Designing an antibody against a PNKP phosphatase domain

The binder covers a patch of helices and adjoining loops, together with the N-terminus, on the polynucleotide kinase PNKP phosphatase domain-containing protein from Enterobacterales. This surface mixes charged side chains with small residues and exposed backbone.

Target sequence: MQKAIIFDLDGTLANIESRRAYLTNNPKDWEGFFQGIIHDKPNQPVITLYKIIANDKDHKMIIVSGRPDKYKNESIAWLKKHGISYDFLYMRKHGDRRADYLIKREILNGIIAEGIEVTLTIDDRNSVVQMWREHGITCLQCADGDF

The binder is an antibody Fv with a heavy chain (HC) and a light chain (LC), each numbered sequentially rather than by an antibody scheme.

Starting design: VH: DVQLQESGPSLVKPSQTLSLTCSVTGDIDIDHAWSWIRKFPGNRLEYMGFVNKEGETDYNPSLKSRISITRDTSKNQYYLDLNSVTTEDTATYYCANLQGAYWGQGTLVTVSA VL: DIVLTQSPATLSVTPGNSVSLSCRASQSVYKNLHWYQQKSHESPRLLIKYTDELDSGIPSRFSGSGSGTDFTLSINSVETEDFGMYFCQQLKKFARTFGGGTKLEIK

A model of the two together, with the target as the first chain:
């Protein structure tokens, strides 16, 4: 059976601290938040782990992101800039406003429906970490995720 | 909208190979893995195995080396071969997607001399 | 294999009343449990995915709960079209075993 490992993007591979200010506005500036993607600093310890795993070639590398797919090109450019290759990239459909864990649960269900075994996930957000673990998947929580 | 249809013989003799075809039509959001499930007299369901889009399979250990599930991507068809059948293999056979959202109507196969 | 034990084997109910059906797993399946309905001469119909996620087009009177080893399908205000067989299936460990079923019948 084909095996895979899932990495989250925001707060996992990418440091989003420079963009958090857009979310302190009232109303929140979501457009500014997502337009700042290209300027994100890499989360180097997580990227190091990613590259070690990818180099082994034992697992498909899947990136799953709550970013709207409207920003797919910016996300791909950022990944290329930091030398991060992947087998699959799944994103939130533009206009889908559901909570992040619901989006990623739907994506997980689609991956499983293709007959792929997800053996490990890396993520930071508490609600999403809980969702992975509720499916019996080991999740490494890489940062504080109360948000 | 996805539709599945099982086809094949309704009667198979003991020691022969049971061969069934699942034909899939309609529009699918993703490439599914496709399963075979059977229902015995007495309402017991048994998951038999699946084949994914790359042709990789996983089988119920109880069926061991008797089972083969294959696919023909050009025809959107999926096949079940069950070797060396006995009367205990009499069941209604269903094809379904791996997650169980789409099922065929089922085909009864009787194994009898 | 993970054994799923459904109880009761048969449940008689008057339409309009509510019922709960039990599925118990021999070891933890976390939330990896589906519920199906099968009426006479029909194929199984997926009702509930992953313990508590209602499948598309399924009436809201159906709901699921539980985790680990103990799971419940609830039907609020049973309707006449709800009578039939109900099966649970675990998806945590291959070969994705099914429970023995509960027959829901009119009282």

Every structure and outcome here comes from a computational prediction of the interface, and none is measured.

1. Problem: What happens when the starting design receives HC I30S and LC E53L? Solution: The pair is predicted to be neutral, so the start remains the running best. HC position 30, in CDR-H1, has no lasting contact as either residue. In CDR-L2, LC Glu53 forms a salt bridge with target Arg105, whereas leucine simply rests against it, suggesting that the charge pairing is replaceable.

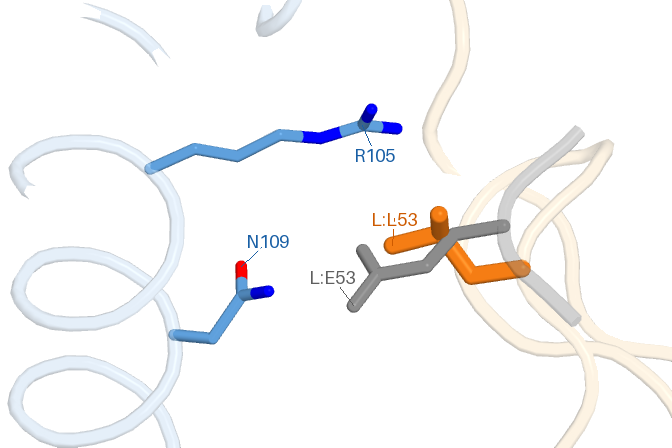
LC E53L is shown beside target Arg105 and Asn109, with the old side chain gray, the new one orange and target residues blue. Here and below, any dashes link polar atoms that lie close in one sampled model; the text goes by what most predictions agree on, which may be fewer bonds.

2. Problem: How does a variant with LC Y30F and LC Y50H fare? Solution: It is predicted to be strongly deleterious. LC Tyr30 in CDR-L1 lies against target His135 and Gly136, and LC Tyr50 in CDR-L2 against target Asn109 and His135. The variant cannot be placed reliably on the target. Either the missing hydroxyl or the smaller, more polar ring could be responsible.

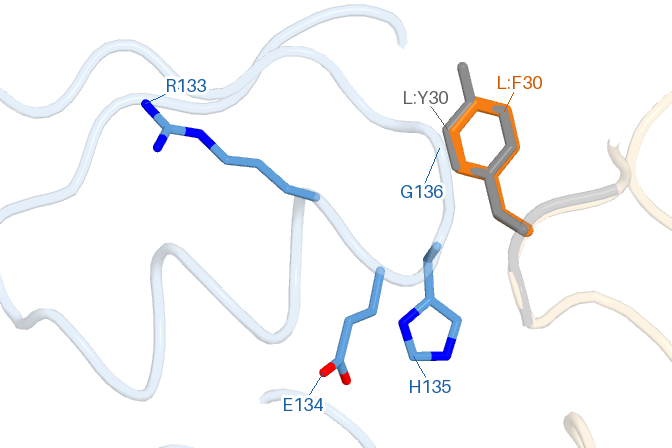
LC Y30F appears with target Arg133, Glu134, His135 and Gly136.

3. Problem: What follows from the aromatic mutations HC D31Y and HC N52F? Solution: A strongly deleterious effect is predicted. HC Asp31 in CDR-H1 grazes target Ala113 and Glu114, while HC Asn52 in CDR-H2 grazes target Glu114 and Gly115. Bulky rings may crowd this edge, but no dependable complex emerges to show it.

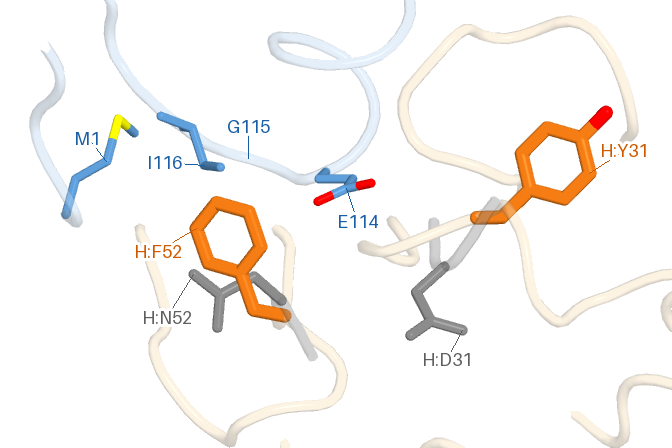
HC N52F and HC D31Y are laid onto the earlier pose near target Met1, Glu114, Gly115 and Ile116.

4. Problem: What about HC I30A with the charge reversal LC E53R? Solution: This variant is predicted to be neutral and is not kept. HC position 30 still makes no steady contact. The binder docks differently, however, and LC Arg53 hydrogen-bonds to target Tyr22 and the backbone of target Ser18. Repulsion from target Arg105, the former salt-bridge partner, might contribute to the move, so the result does not show that arginine suits the original site.

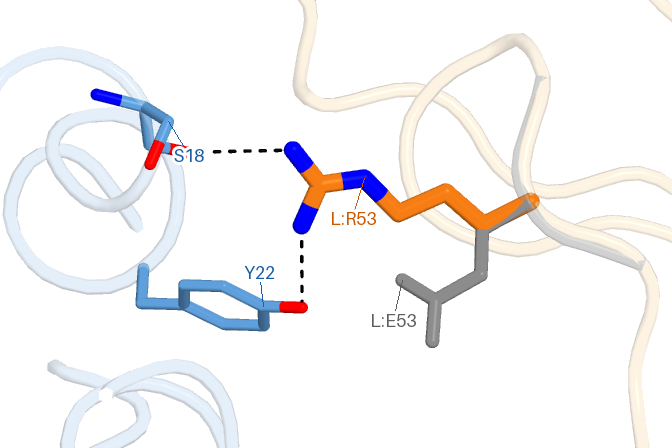
LC E53R is shown near target Ser18 and Tyr22, with the old binder laid onto the new pose.

5. Problem: How do HC D31E, HC N52T and HC D58I act together? Solution: They are predicted to be strongly deleterious. The mutations lengthen an acid near target Glu114, introduce branching near target Gly115, and remove the charge of HC Asp58, which meets target Met1 from CDR-H2. The docking becomes too uncertain to reveal new contacts or a single cause.

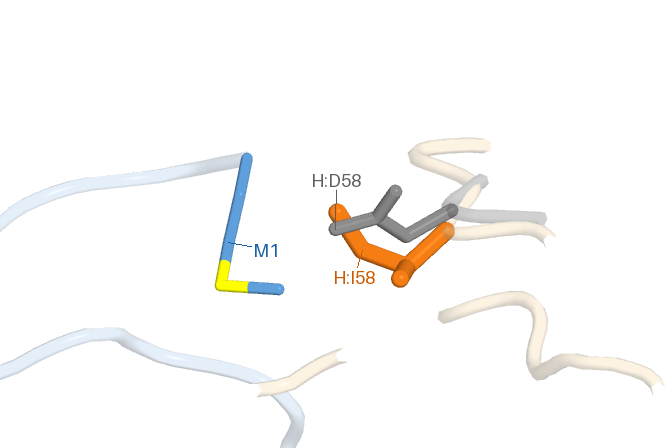
HC D58I is laid onto the earlier pose beside target Met1.

6. Problem: What should we expect from HC Q99A and LC E53Q? Solution: The combination is predicted to be beneficial and becomes the running best. In CDR-H3, HC Gln99 leans on target Ala113, which alanine only brushes. LC Gln53 gives up the salt bridge but stays against target Arg105 and adds a hydrogen bond to target Asn109. An amide can both donate and accept hydrogen bonds, which may suit this polar helix face, although the trimmed HC side chain could also contribute.

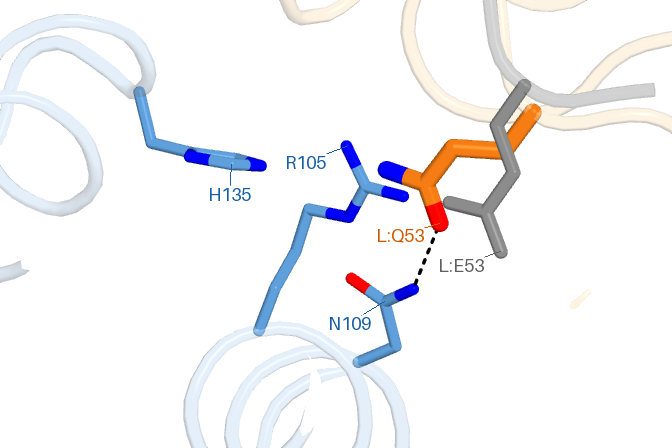
LC E53Q is drawn with target Arg105, Asn109 and His135.

7. Problem: Where do HC D58M and LC N32L take the running best? Solution: The prediction is strongly deleterious. Beforehand, HC Asp58 contacts target Met1, and LC Asn32 in CDR-L1 hydrogen-bonds to the backbone of target His135. Afterward, there is no trustworthy placement. Leucine's side chain cannot make that bond, a plausible cost that we cannot separate from the HC mutation.

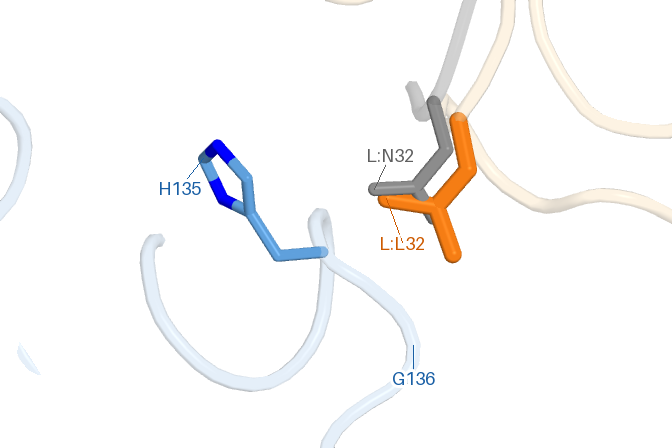
LC N32L appears beside target His135 and Gly136.

8. Problem: What is the effect of HC L98V with LC K31T? Solution: These mutations are predicted to be strongly deleterious. HC Leu98 in CDR-H3 covers target Ala113, and LC Lys31 in CDR-L1 lies along target Glu134, their backbones hydrogen-bonded. The shorter, beta-branched replacements may lose reach or distort the loops, though the variant yields no reliable structure to check.

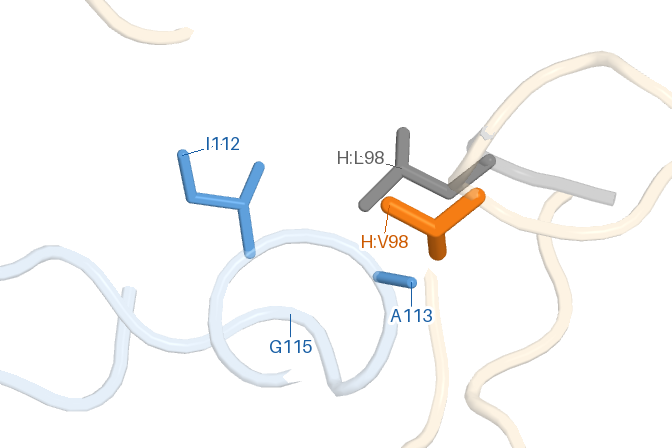
HC L98V is shown with target Ile112, Ala113 and Gly115.

9. Problem: How does the design respond to HC D31N, LC K31L and LC F94Y? Solution: The set is predicted to be beneficial, and all three mutations carry forward. HC Asp31 sits near the like charge of target Glu114, so asparagine, which touches it lightly, probably relieves repulsion. LC Leu31 keeps the backbone bond and packing with target Glu134 and also reaches target His135. In CDR-L3, LC Tyr94 meets target Met1, where phenylalanine has no steady contact. Any of these could contribute.

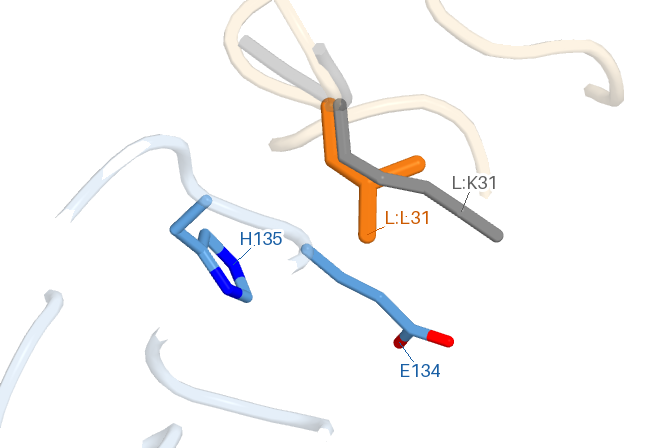
LC K31L is drawn beside target Glu134 and His135.

10. Problem: What comes of LC Y30Q and LC R96M? Solution: The outcome is predicted to be strongly deleterious. LC Tyr30 spans target Glu134, His135 and Gly136, while LC Arg96 in CDR-L3 just reaches target Ile112. No convincing arrangement survives their replacement. Losing the broad ring is a plausible cause, but losing the arginine may also matter.

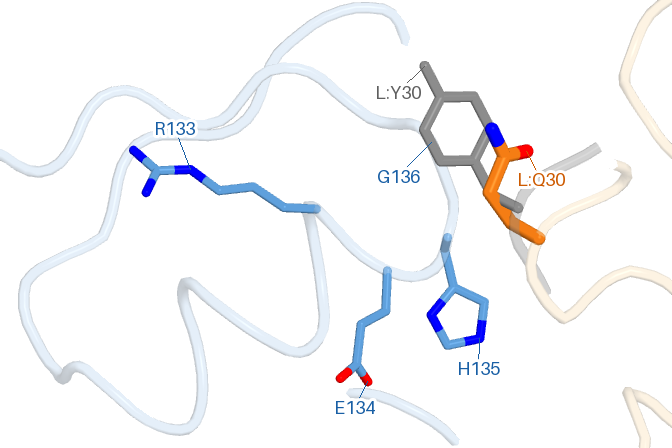
LC Y30Q appears near target Arg133, Glu134, His135 and Gly136.

11. Problem: What do HC E56V and LC A95P do? Solution: Together they are predicted to be beneficial, giving a new running best. In CDR-H2, HC Glu56 skims target Gln2, whereas valine settles against it. Nearby, HC Asn52 and HC Glu54 gain hydrogen bonds to that glutamine, and HC Glu54 gains a salt bridge to target Lys60. LC position 95 has no stable contact either way, so any help from proline is presumably indirect, perhaps through stiffening CDR-L3.

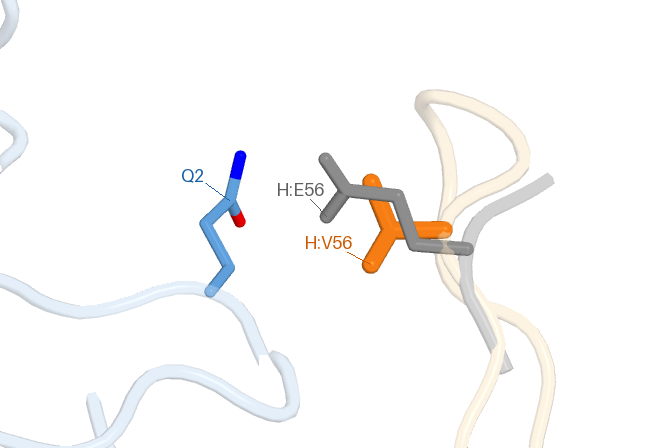
HC E56V is shown next to target Gln2.

12. Problem: How does a variant carrying HC K53I, HC L98M and LC R96Y compare? Solution: It is predicted to be deleterious. HC position 53 in CDR-H2 loses faint contact with target Phe88 and Glu114. Yet HC Met98 reaches target Gly115 as well as Ala113, and LC position 96 trades a glancing touch on target Ile112 for packing against target Met1. HC Ala33 and HC Asp58 also gain hydrogen bonds to the target backbone. These mostly richer contacts do not explain the decline.

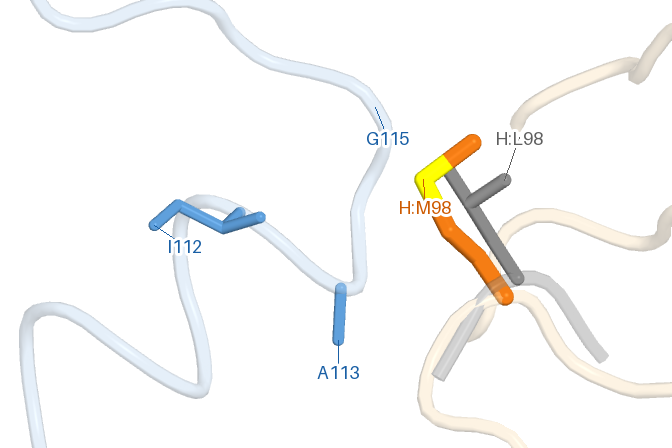
HC L98M is drawn with target Ile112, Ala113 and Gly115.

13. Problem: What results from HC F50M and LC L31F? Solution: A deleterious effect is predicted. In CDR-H2, HC Met50 retains the phenylalanine's contacts with target Met1 and Gly115. LC Phe31 makes a backbone hydrogen bond with target Glu134 but lacks leucine's packing against that residue and target His135. HC Leu98 also leaves target Ala113, suggesting a looser fit overall.

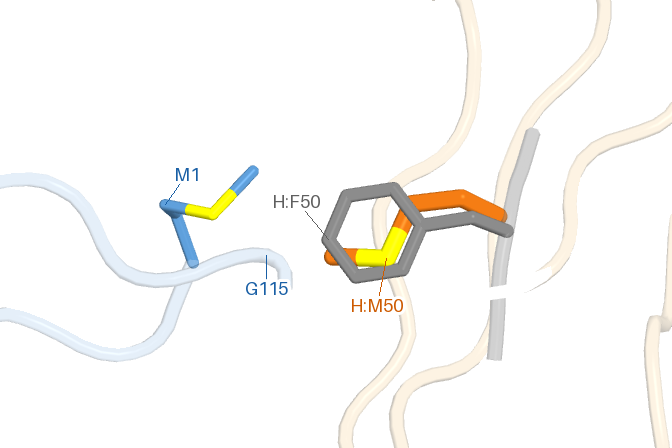
HC F50M appears beside target Met1 and Gly115.

14. Problem: What happens with the charged mutations HC N31R and LC Y30D? Solution: The pair is predicted to be deleterious. HC Arg31 rests on target Glu114 as asparagine does, without forming a salt bridge. LC Asp30 keeps contact with target His135 and Gly136 but loses Glu134. Elsewhere, HC Leu98 leaves target Ala113, and LC Lys92 loses its hydrogen bond and packing with target Gly136, so the disturbance appears to spread.

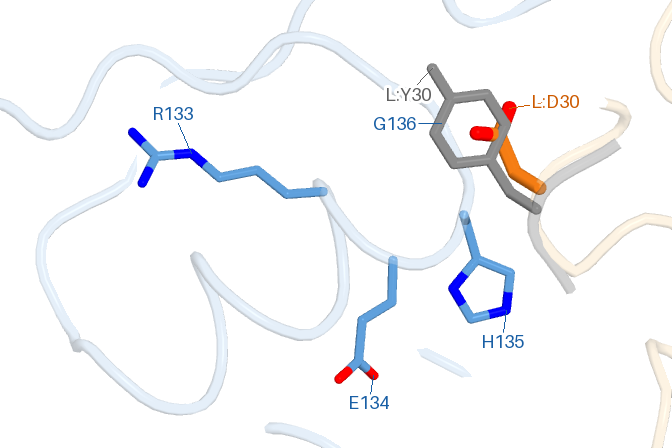
LC Y30D is shown with target Arg133, Glu134, His135 and Gly136.

The best design overall is variant 11, whose predicted interface is confident and far better than the starting one. It carries HC D31N, E56V and Q99A, with LC K31L, E53Q, F94Y and A95P.

Final design: VH: DVQLQESGPSLVKPSQTLSLTCSVTGDIDINHAWSWIRKFPGNRLEYMGFVNKEGVTDYNPSLKSRISITRDTSKNQYYLDLNSVTTEDTATYYCANLAGAYWGQGTLVTVSA VL: DIVLTQSPATLSVTPGNSVSLSCRASQSVYLNLHWYQQKSHESPRLLIKYTDQLDSGIPSRFSGSGSGTDFTLSINSVETEDFGMYFCQQLKKYPRTFGGGTKLEIK

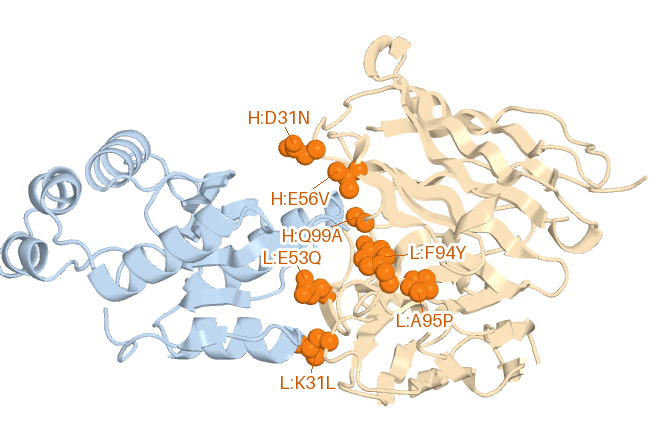
The final complex shows the target in pale blue and the binder in pale orange, with side chains that differ from the start as orange spheres.

What does this target want? Around target Glu134 to Gly136, the predictions favor a broad ring at LC Tyr30, an aliphatic LC Leu31, and hydrogen bonds to the backbone from LC Asn32 and LC Lys92. Along the target helix from Arg105 to Glu114, they favor neutral amides at LC Gln53 and HC Asn31, aromatic LC Tyr50, hydrophobic HC Leu98, and small HC Ala33 and Ala99. At the target's N-terminus, they favor HC Phe50, HC Asp58 and LC Tyr94 around Met1, and compact HC Val56 with polar HC Asn52 and Glu54 around Gln2, the glutamate also pairing with target Lys60.

The predictions disfavor variants that replace LC Tyr30, Asn32, Tyr50 or Arg96, or HC Phe50, Asn52, Asp58 or Leu98, and they caution against an acid beside target Glu114. Because every variant combines mutations, each single-position preference remains an inference.